Q: The target is a DUF1996 domain-containing protein from leotiomyceta: MTAFKKGFRMLAGDPMTKKNNRVSICHRCLGNGEGFAPCDSKDTGELPNKFCPGGIRATIIFPSCWDGVNIDSPDHKSHVAYSNSGGLGSQNCPSTHPVPIPQVMYEVMWQTQNYKNTAYYGTNKQPFVYSFGDGVGYGQHGDYLFGWKDDSLQKAMDALPSGNVLKIQSGADSMKCKKAQQVVEDVGASGKWIKQLPGGVAVTY

The starting binder is a nanobody: DVQLVESGGGLVQPGGSLRLSCAASESISGIFGLAWYRQGPGEQRELVAVIYIGDGTDYADSVKGRFTISRDNAKNMVYLLMSNLRPEDTAVYYCNRYGEGPWGQGTQVTVSS

Folding the sequences together gives this model.
């Protein structure tokens, strides 16, 4: 498997889409007995329309196949592809993108346990929105820029299975890497309710 | 960091029951998810059961209906009640936060006919 090259960039998802994209985008309603398998038939492309006692697992799955040549492209997508088997896995790459690359996946856990009123939910009805105004969830997306130092990712991959050159961080240590807020808008970090989305963004459905 | 220490493993006949315990060094009431994992001989570690901050639960298909995860926030304990045990449940069982390492020593469960 070939690690990303310096300057490598790719996108998953489309923030403007109104179409269900289950290849890249998954939402799992957790804690209701449906299990925790990653991005399968029990996930939806939209935000769940039912109460999730274990929260919502919002997943972005990046492409796992590469053309072997381009580190980027004008649309940030055409130099990569998903495997022929679907969203997960770097095996079975198409002939146009034959080089397997590490598969990046973002998972964001939404703590929804306090929003259990049944009136919040129903057919095409649910109480959550993305901060960019998407009240459905199809527009979930991710942007990846390769930032590992030098060839450290390739070396870590090449050490398996016999060696492990990566140190596992504790939960406390992982929380030390923070970025200060650089925008003046209220993003709700104070713990107080706000009357509109950050930046005054409208909710659309 | 929360330290989690497993105990309660042992040798059990098929069809038997066992309760595993996981003692936390700190309060677990604010932890989003607490989980049991297992690793059988020569196998990859697999997620078995999760209990979430809102007390919802999920299980692997292989144990659904036989295993019950629970917690006692006052005692900082997580439990796995295993019933109707089968030889394929033989593994080292680990308790951890959902999705996290590092892994402890685990507790061995052996189901032998």

All structures and binding outcomes discussed here are computed rather than measured.

What does Asp58Thr do in the binder's CDR2, numbering sequentially along each chain?

A: Predicted binding is far weaker. Asp58 hydrogen-bonds to the backbone of the target loop at Gly31, Gly33, Glu34 and Gly35, and rests against Gly35 and Phe36. With threonine, no reliable binding arrangement emerges. A carboxylate suits backbone NH groups, and the shorter, neutral threonine probably cannot replace it.

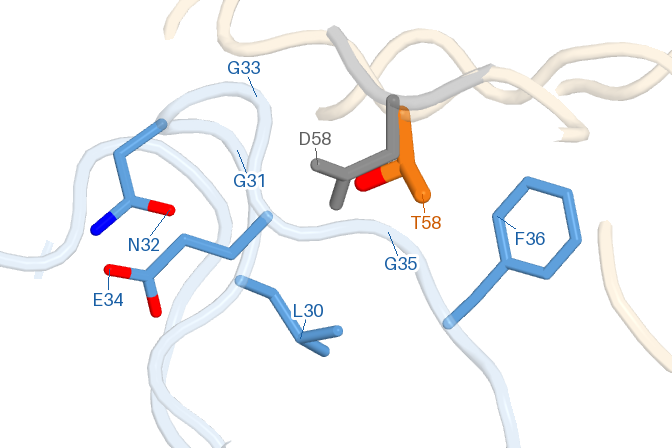
Asp58Thr is overlaid on the parent pose, with the old side chain gray, the new one orange and target residues Leu30 to Phe36 blue. The close-ups each come from a single predicted structure, whose polar contacts are dashed; the text counts only contacts that most of the models share.

Q: What about Gly56Phe, also in CDR2?

A: Predicted affinity is much lower. Gly56 only grazes the target's Gly31 and Pro53, and the mutant cannot be placed with confidence. A bulky ring may not fit there.

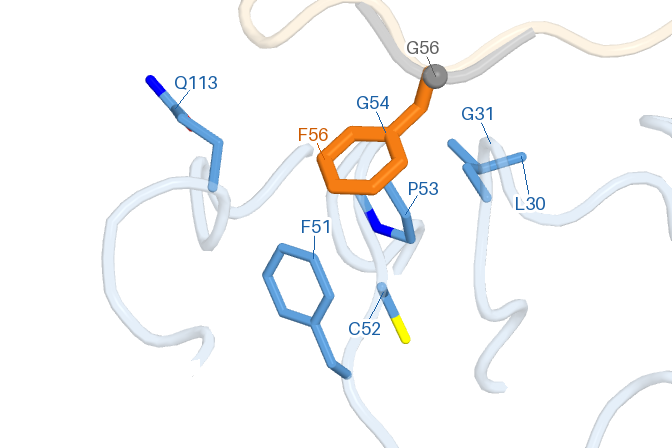
Gly56Phe is overlaid on the parent pose near target Gly31, Pro53 and Gly54.

Q: How does Asp58Trp fare?

A: It gives far weaker predicted binding. Aspartate's hold on the target loop gives way to an uncertain pose, plausibly because the large indole cannot accept the same hydrogen bonds. The parent sequence is still the starting one.

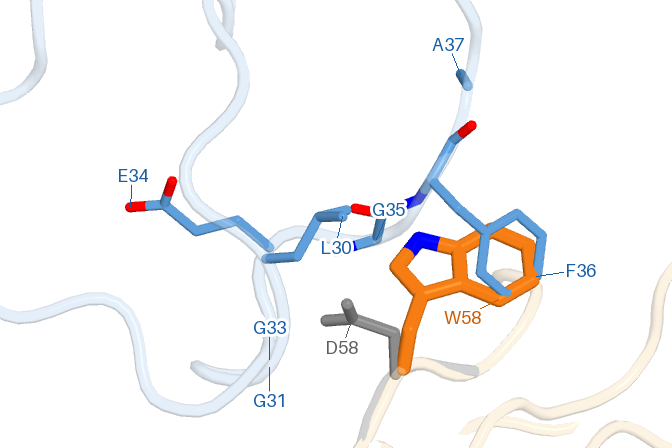
Asp58Trp is superimposed on the parent pose beside target Gly31 and Gly33 to Ala37.

Q: And Tyr59Asn, next door in CDR2?

A: Predicted binding is stronger, and this mutant becomes the parent sequence. Both tyrosine and asparagine make only glancing contact with the target's Gly35 and Phe36, so the contacts do not explain the gain.

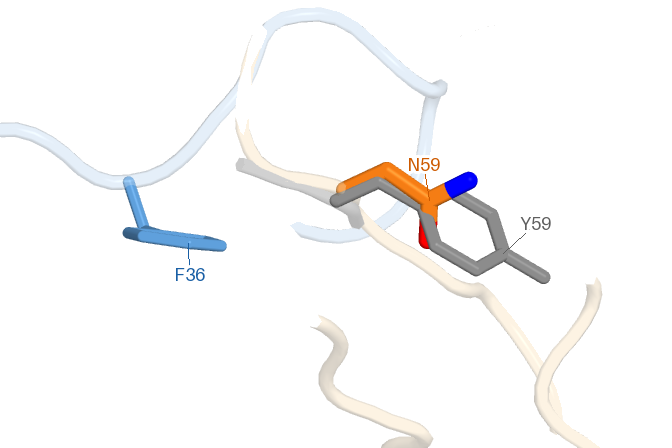
Tyr59Asn is shown beside target Phe36.

Q: With Asn59 in place, what does Gly56Phe do?

A: Predicted affinity is again much lower. Glycine's light contact with target Gly31 and Pro53 is replaced by no dependable pose, so Asn59 does not appear to make the ring tolerable.

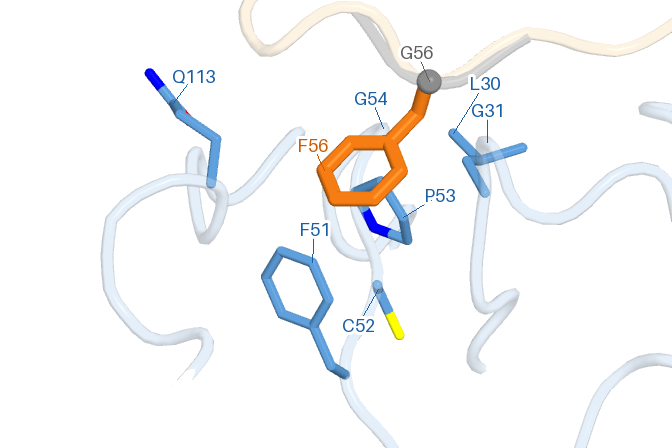
Gly56Phe is laid onto the parent pose near target Gly31, Pro53 and Gln113.

Q: What happens with Val50Ile in CDR2?

A: Predicted binding is essentially unchanged, and the parent sequence keeps valine. Either side chain sits against the target's Phe36. Both are branched and hydrophobic, which suits an aromatic ring, and the extra carbon seems to add little.

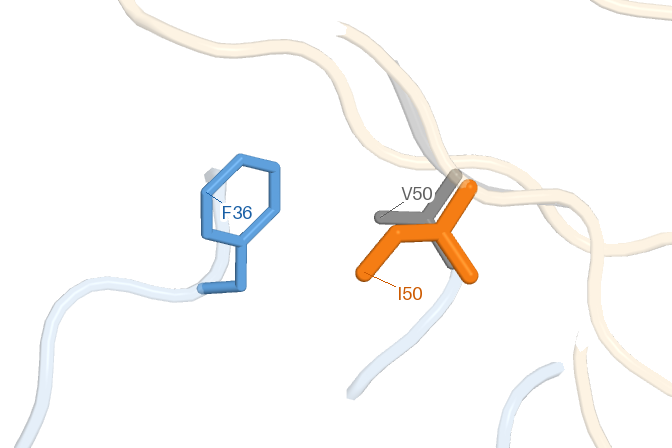
Val50Ile is shown next to target Phe36.

Q: How about Glu100Gly in CDR3?

A: Predicted affinity is higher, so Gly100 joins Asn59 in the parent sequence. Neither residue at position 100 touches the target consistently, but contacts shift in and near CDR2. The binder's Thr57 and Asp58 gain hydrogen bonds to the backbone of target Asn32, and Asp58 settles against Glu34 while losing its contacts with Gly35. Binder Lys64 also loses its bond to target Gly33. The benefit may be indirect, through altered charge or loop flexibility.

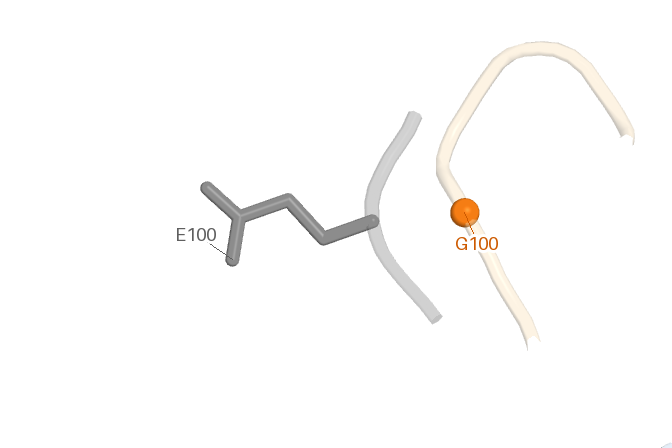
Glu100Gly is shown with no target residue close enough to draw.

Q: What does Gly54Asn do in CDR2?

A: It makes predicted binding far weaker. Glycine skims the target's Pro53 and Gln113, whereas asparagine presses against both. Binder Phe32 leaves target Met109 and picks up the target's Gly54 and Gln113. Binder Asp58 regains its bond to target Gly35, but hydrogen bonds from binder Asp1 and Thr57 to target Gly171 and Asn32, respectively, disappear. The added side chain may nudge the binder out of position, so closer local contact need not help.

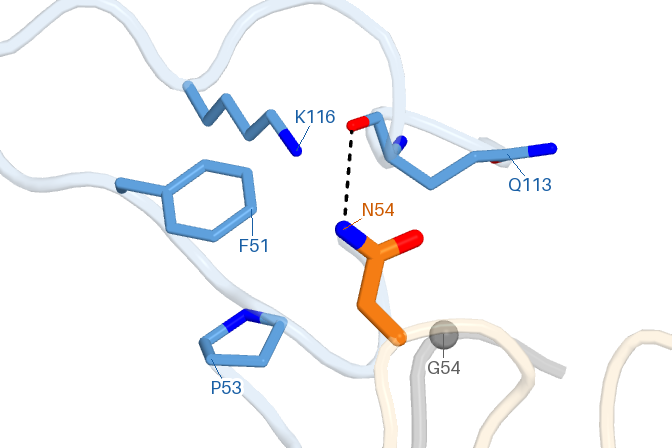
Gly54Asn is shown with target Phe51, Pro53, Gln113 and Lys116.

Q: And Val50Lys?

A: Predicted affinity is much lower. Valine lies against target Phe36, while the lysine mutant has no trustworthy placement. Since isoleucine is tolerated, the likely problem is putting a long, charged side chain into a hydrophobic contact.

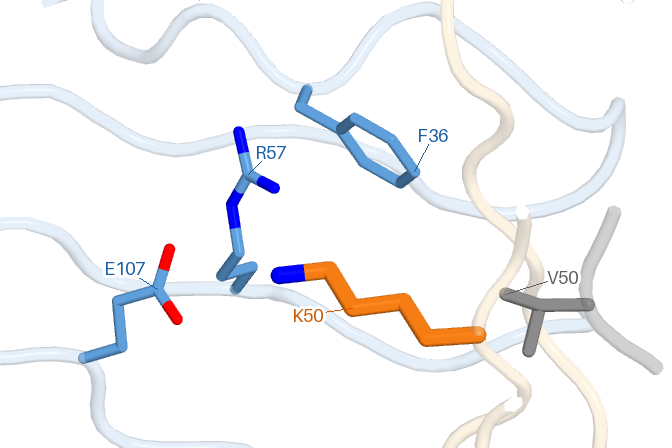
Val50Lys is shown with target Phe36, Arg57 and Glu107.

Q: How does Asp58Thr behave now that the parent sequence carries Asn59 and Gly100?

A: Once more, predicted binding is far weaker. Here Asp58 bonds to the target backbone from Gly31 through Glu34 and also contacts Phe36. Threonine leaves the pose uncertain, suggesting that the retained swaps do not ease the dependence on aspartate.

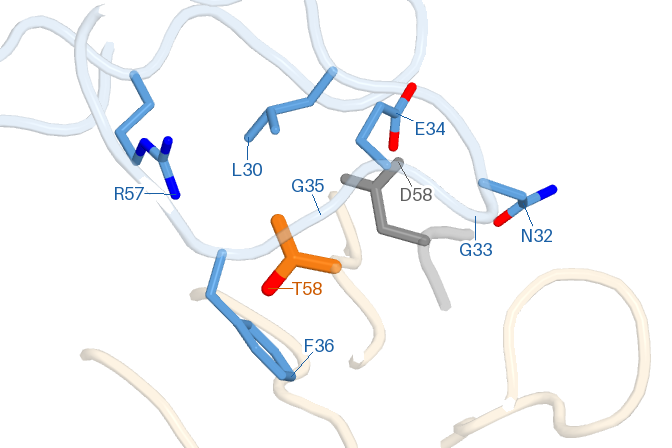
Asp58Thr is shown beside target Leu30, Asn32 to Phe36, and Arg57.

Q: What comes of Gly56Ser?

A: This mutant has much lower predicted affinity. Serine sits against target Gly31, which glycine only brushes. Elsewhere, binder Phe32 loses target Met109, binder Thr57 loses its bond to target Asn32, and binder Asp58 stops resting on target Glu34. Since small serine and large phenylalanine both fare badly, this position may need glycine's backbone freedom or its lack of a side chain.

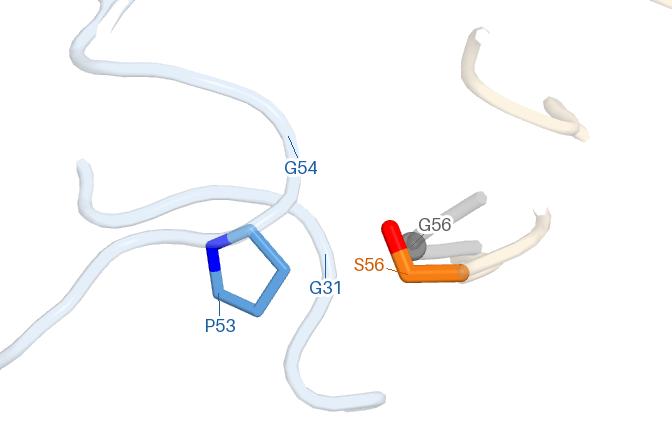
Gly56Ser is shown with target Gly31, Pro53 and Gly54.

Q: What about Tyr98Gln in CDR3?

A: Predicted binding is weaker, so tyrosine stays. Its ring lies against Met109 on a target strand, a typically favorable pairing, while glutamine makes no lasting contact. CDR2 shifts too: Thr57 and Asp58 trade their bonds to target Asn32 for bonds to Gly31 and Gly35, respectively, and Asp58 leans on target Gly35 instead of Glu34. Losing the ring's contact with methionine is a plausible cause.

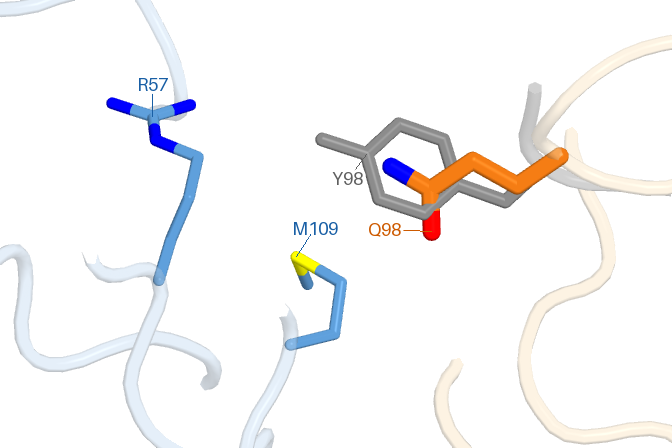
Tyr98Gln is shown with target Arg57 and Met109.

Q: How does Thr57Ala in CDR2 fare?

A: Predicted affinity is higher, and Ala57 enters the parent sequence. Both residues hydrogen-bond to target Asn32 and Gly33 backbone to backbone, which does not require threonine's side chain. Those unchanged contacts leave the improvement unexplained.

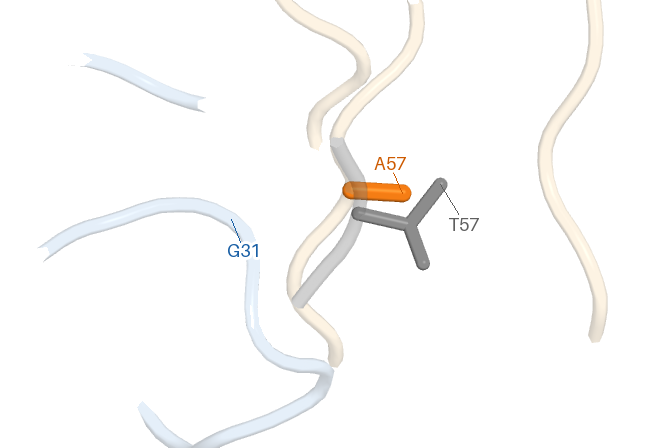
Thr57Ala is shown near target Gly31.

Q: What does Tyr98His do?

A: It weakens predicted binding. Histidine does not maintain tyrosine's contact with target Met109. Binder Ala57 gains a backbone bond to target Gly31, and binder Asp61 forms a salt bridge with target Lys42, but these apparently do not compensate. Like glutamine, histidine may offer methionine too little hydrophobic surface.

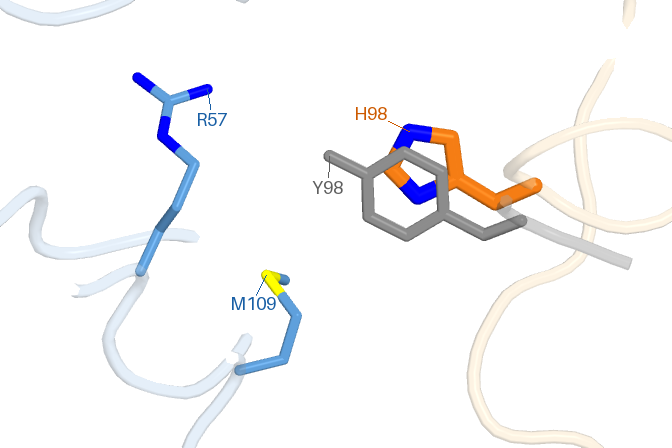
Tyr98His is shown beside target Arg57 and Met109.

Q: And Asp58Asn?

A: Predicted binding is far weaker. Aspartate's bonds along target Gly31 to Glu34 give way to no reliable pose. Asparagine is nearly the same size, but it is neutral and replaces an accepting oxygen with a donating NH2. Together with the threonine and tryptophan mutants, this suggests the carboxylate itself matters.

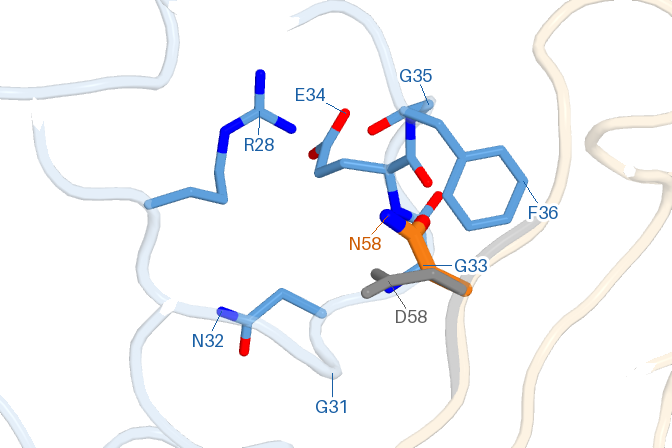
Asp58Asn is overlaid on the parent pose near target Arg28 and Gly31 to Phe36.

Q: Which design is best overall?

A: The one combining Thr57Ala, Tyr59Asn and Glu100Gly: DVQLVESGGGLVQPGGSLRLSCAASESISGIFGLAWYRQGPGEQRELVAVIYIGDGADNADSVKGRFTISRDNAKNMVYLLMSNLRPEDTAVYYCNRYGGGPWGQGTQVTVSS

Its predicted binding is far stronger than the starting nanobody's, and its interface is modelled with confidence.

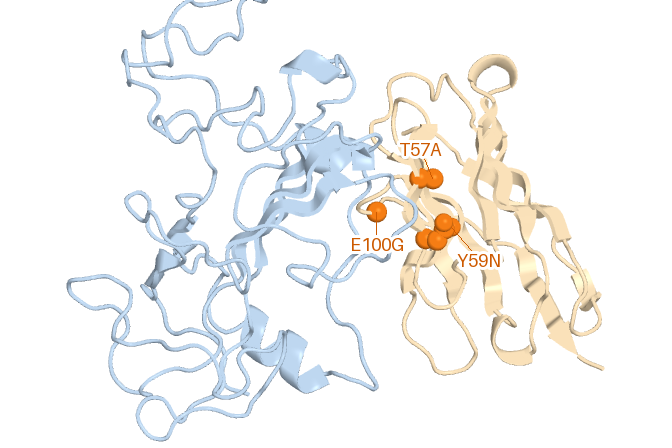
The final complex shows the target in pale blue and the binder in pale orange, with side chains that differ from the start as orange spheres.

Q: What does this target want from a binder?

A: The predictions favor a CDR2 that follows the backbone of the target loop from Gly31 to Phe36. Binder Asp58 supplies the central carboxylate, flanked in the final model by backbone hydrogen bonds from Ala57 and Asn59. Target Phe36 meets the binder's hydrophobic Leu47, Val50 and Ala60, with isoleucine also acceptable at 50. Target Met109 meets the aromatic rings of binder Phe32 and Tyr98. Binder Tyr52 lies against target Leu30, Gly31 and Gly54, though no mutant tests it. At binder position 100, glycine is favored over glutamate despite making no stable contact.

The predictions disfavor replacing the binder's Asp58, even with asparagine, adding side chains at its Gly54 or Gly56, placing lysine at 50, or exchanging Tyr98 for a smaller, more polar residue.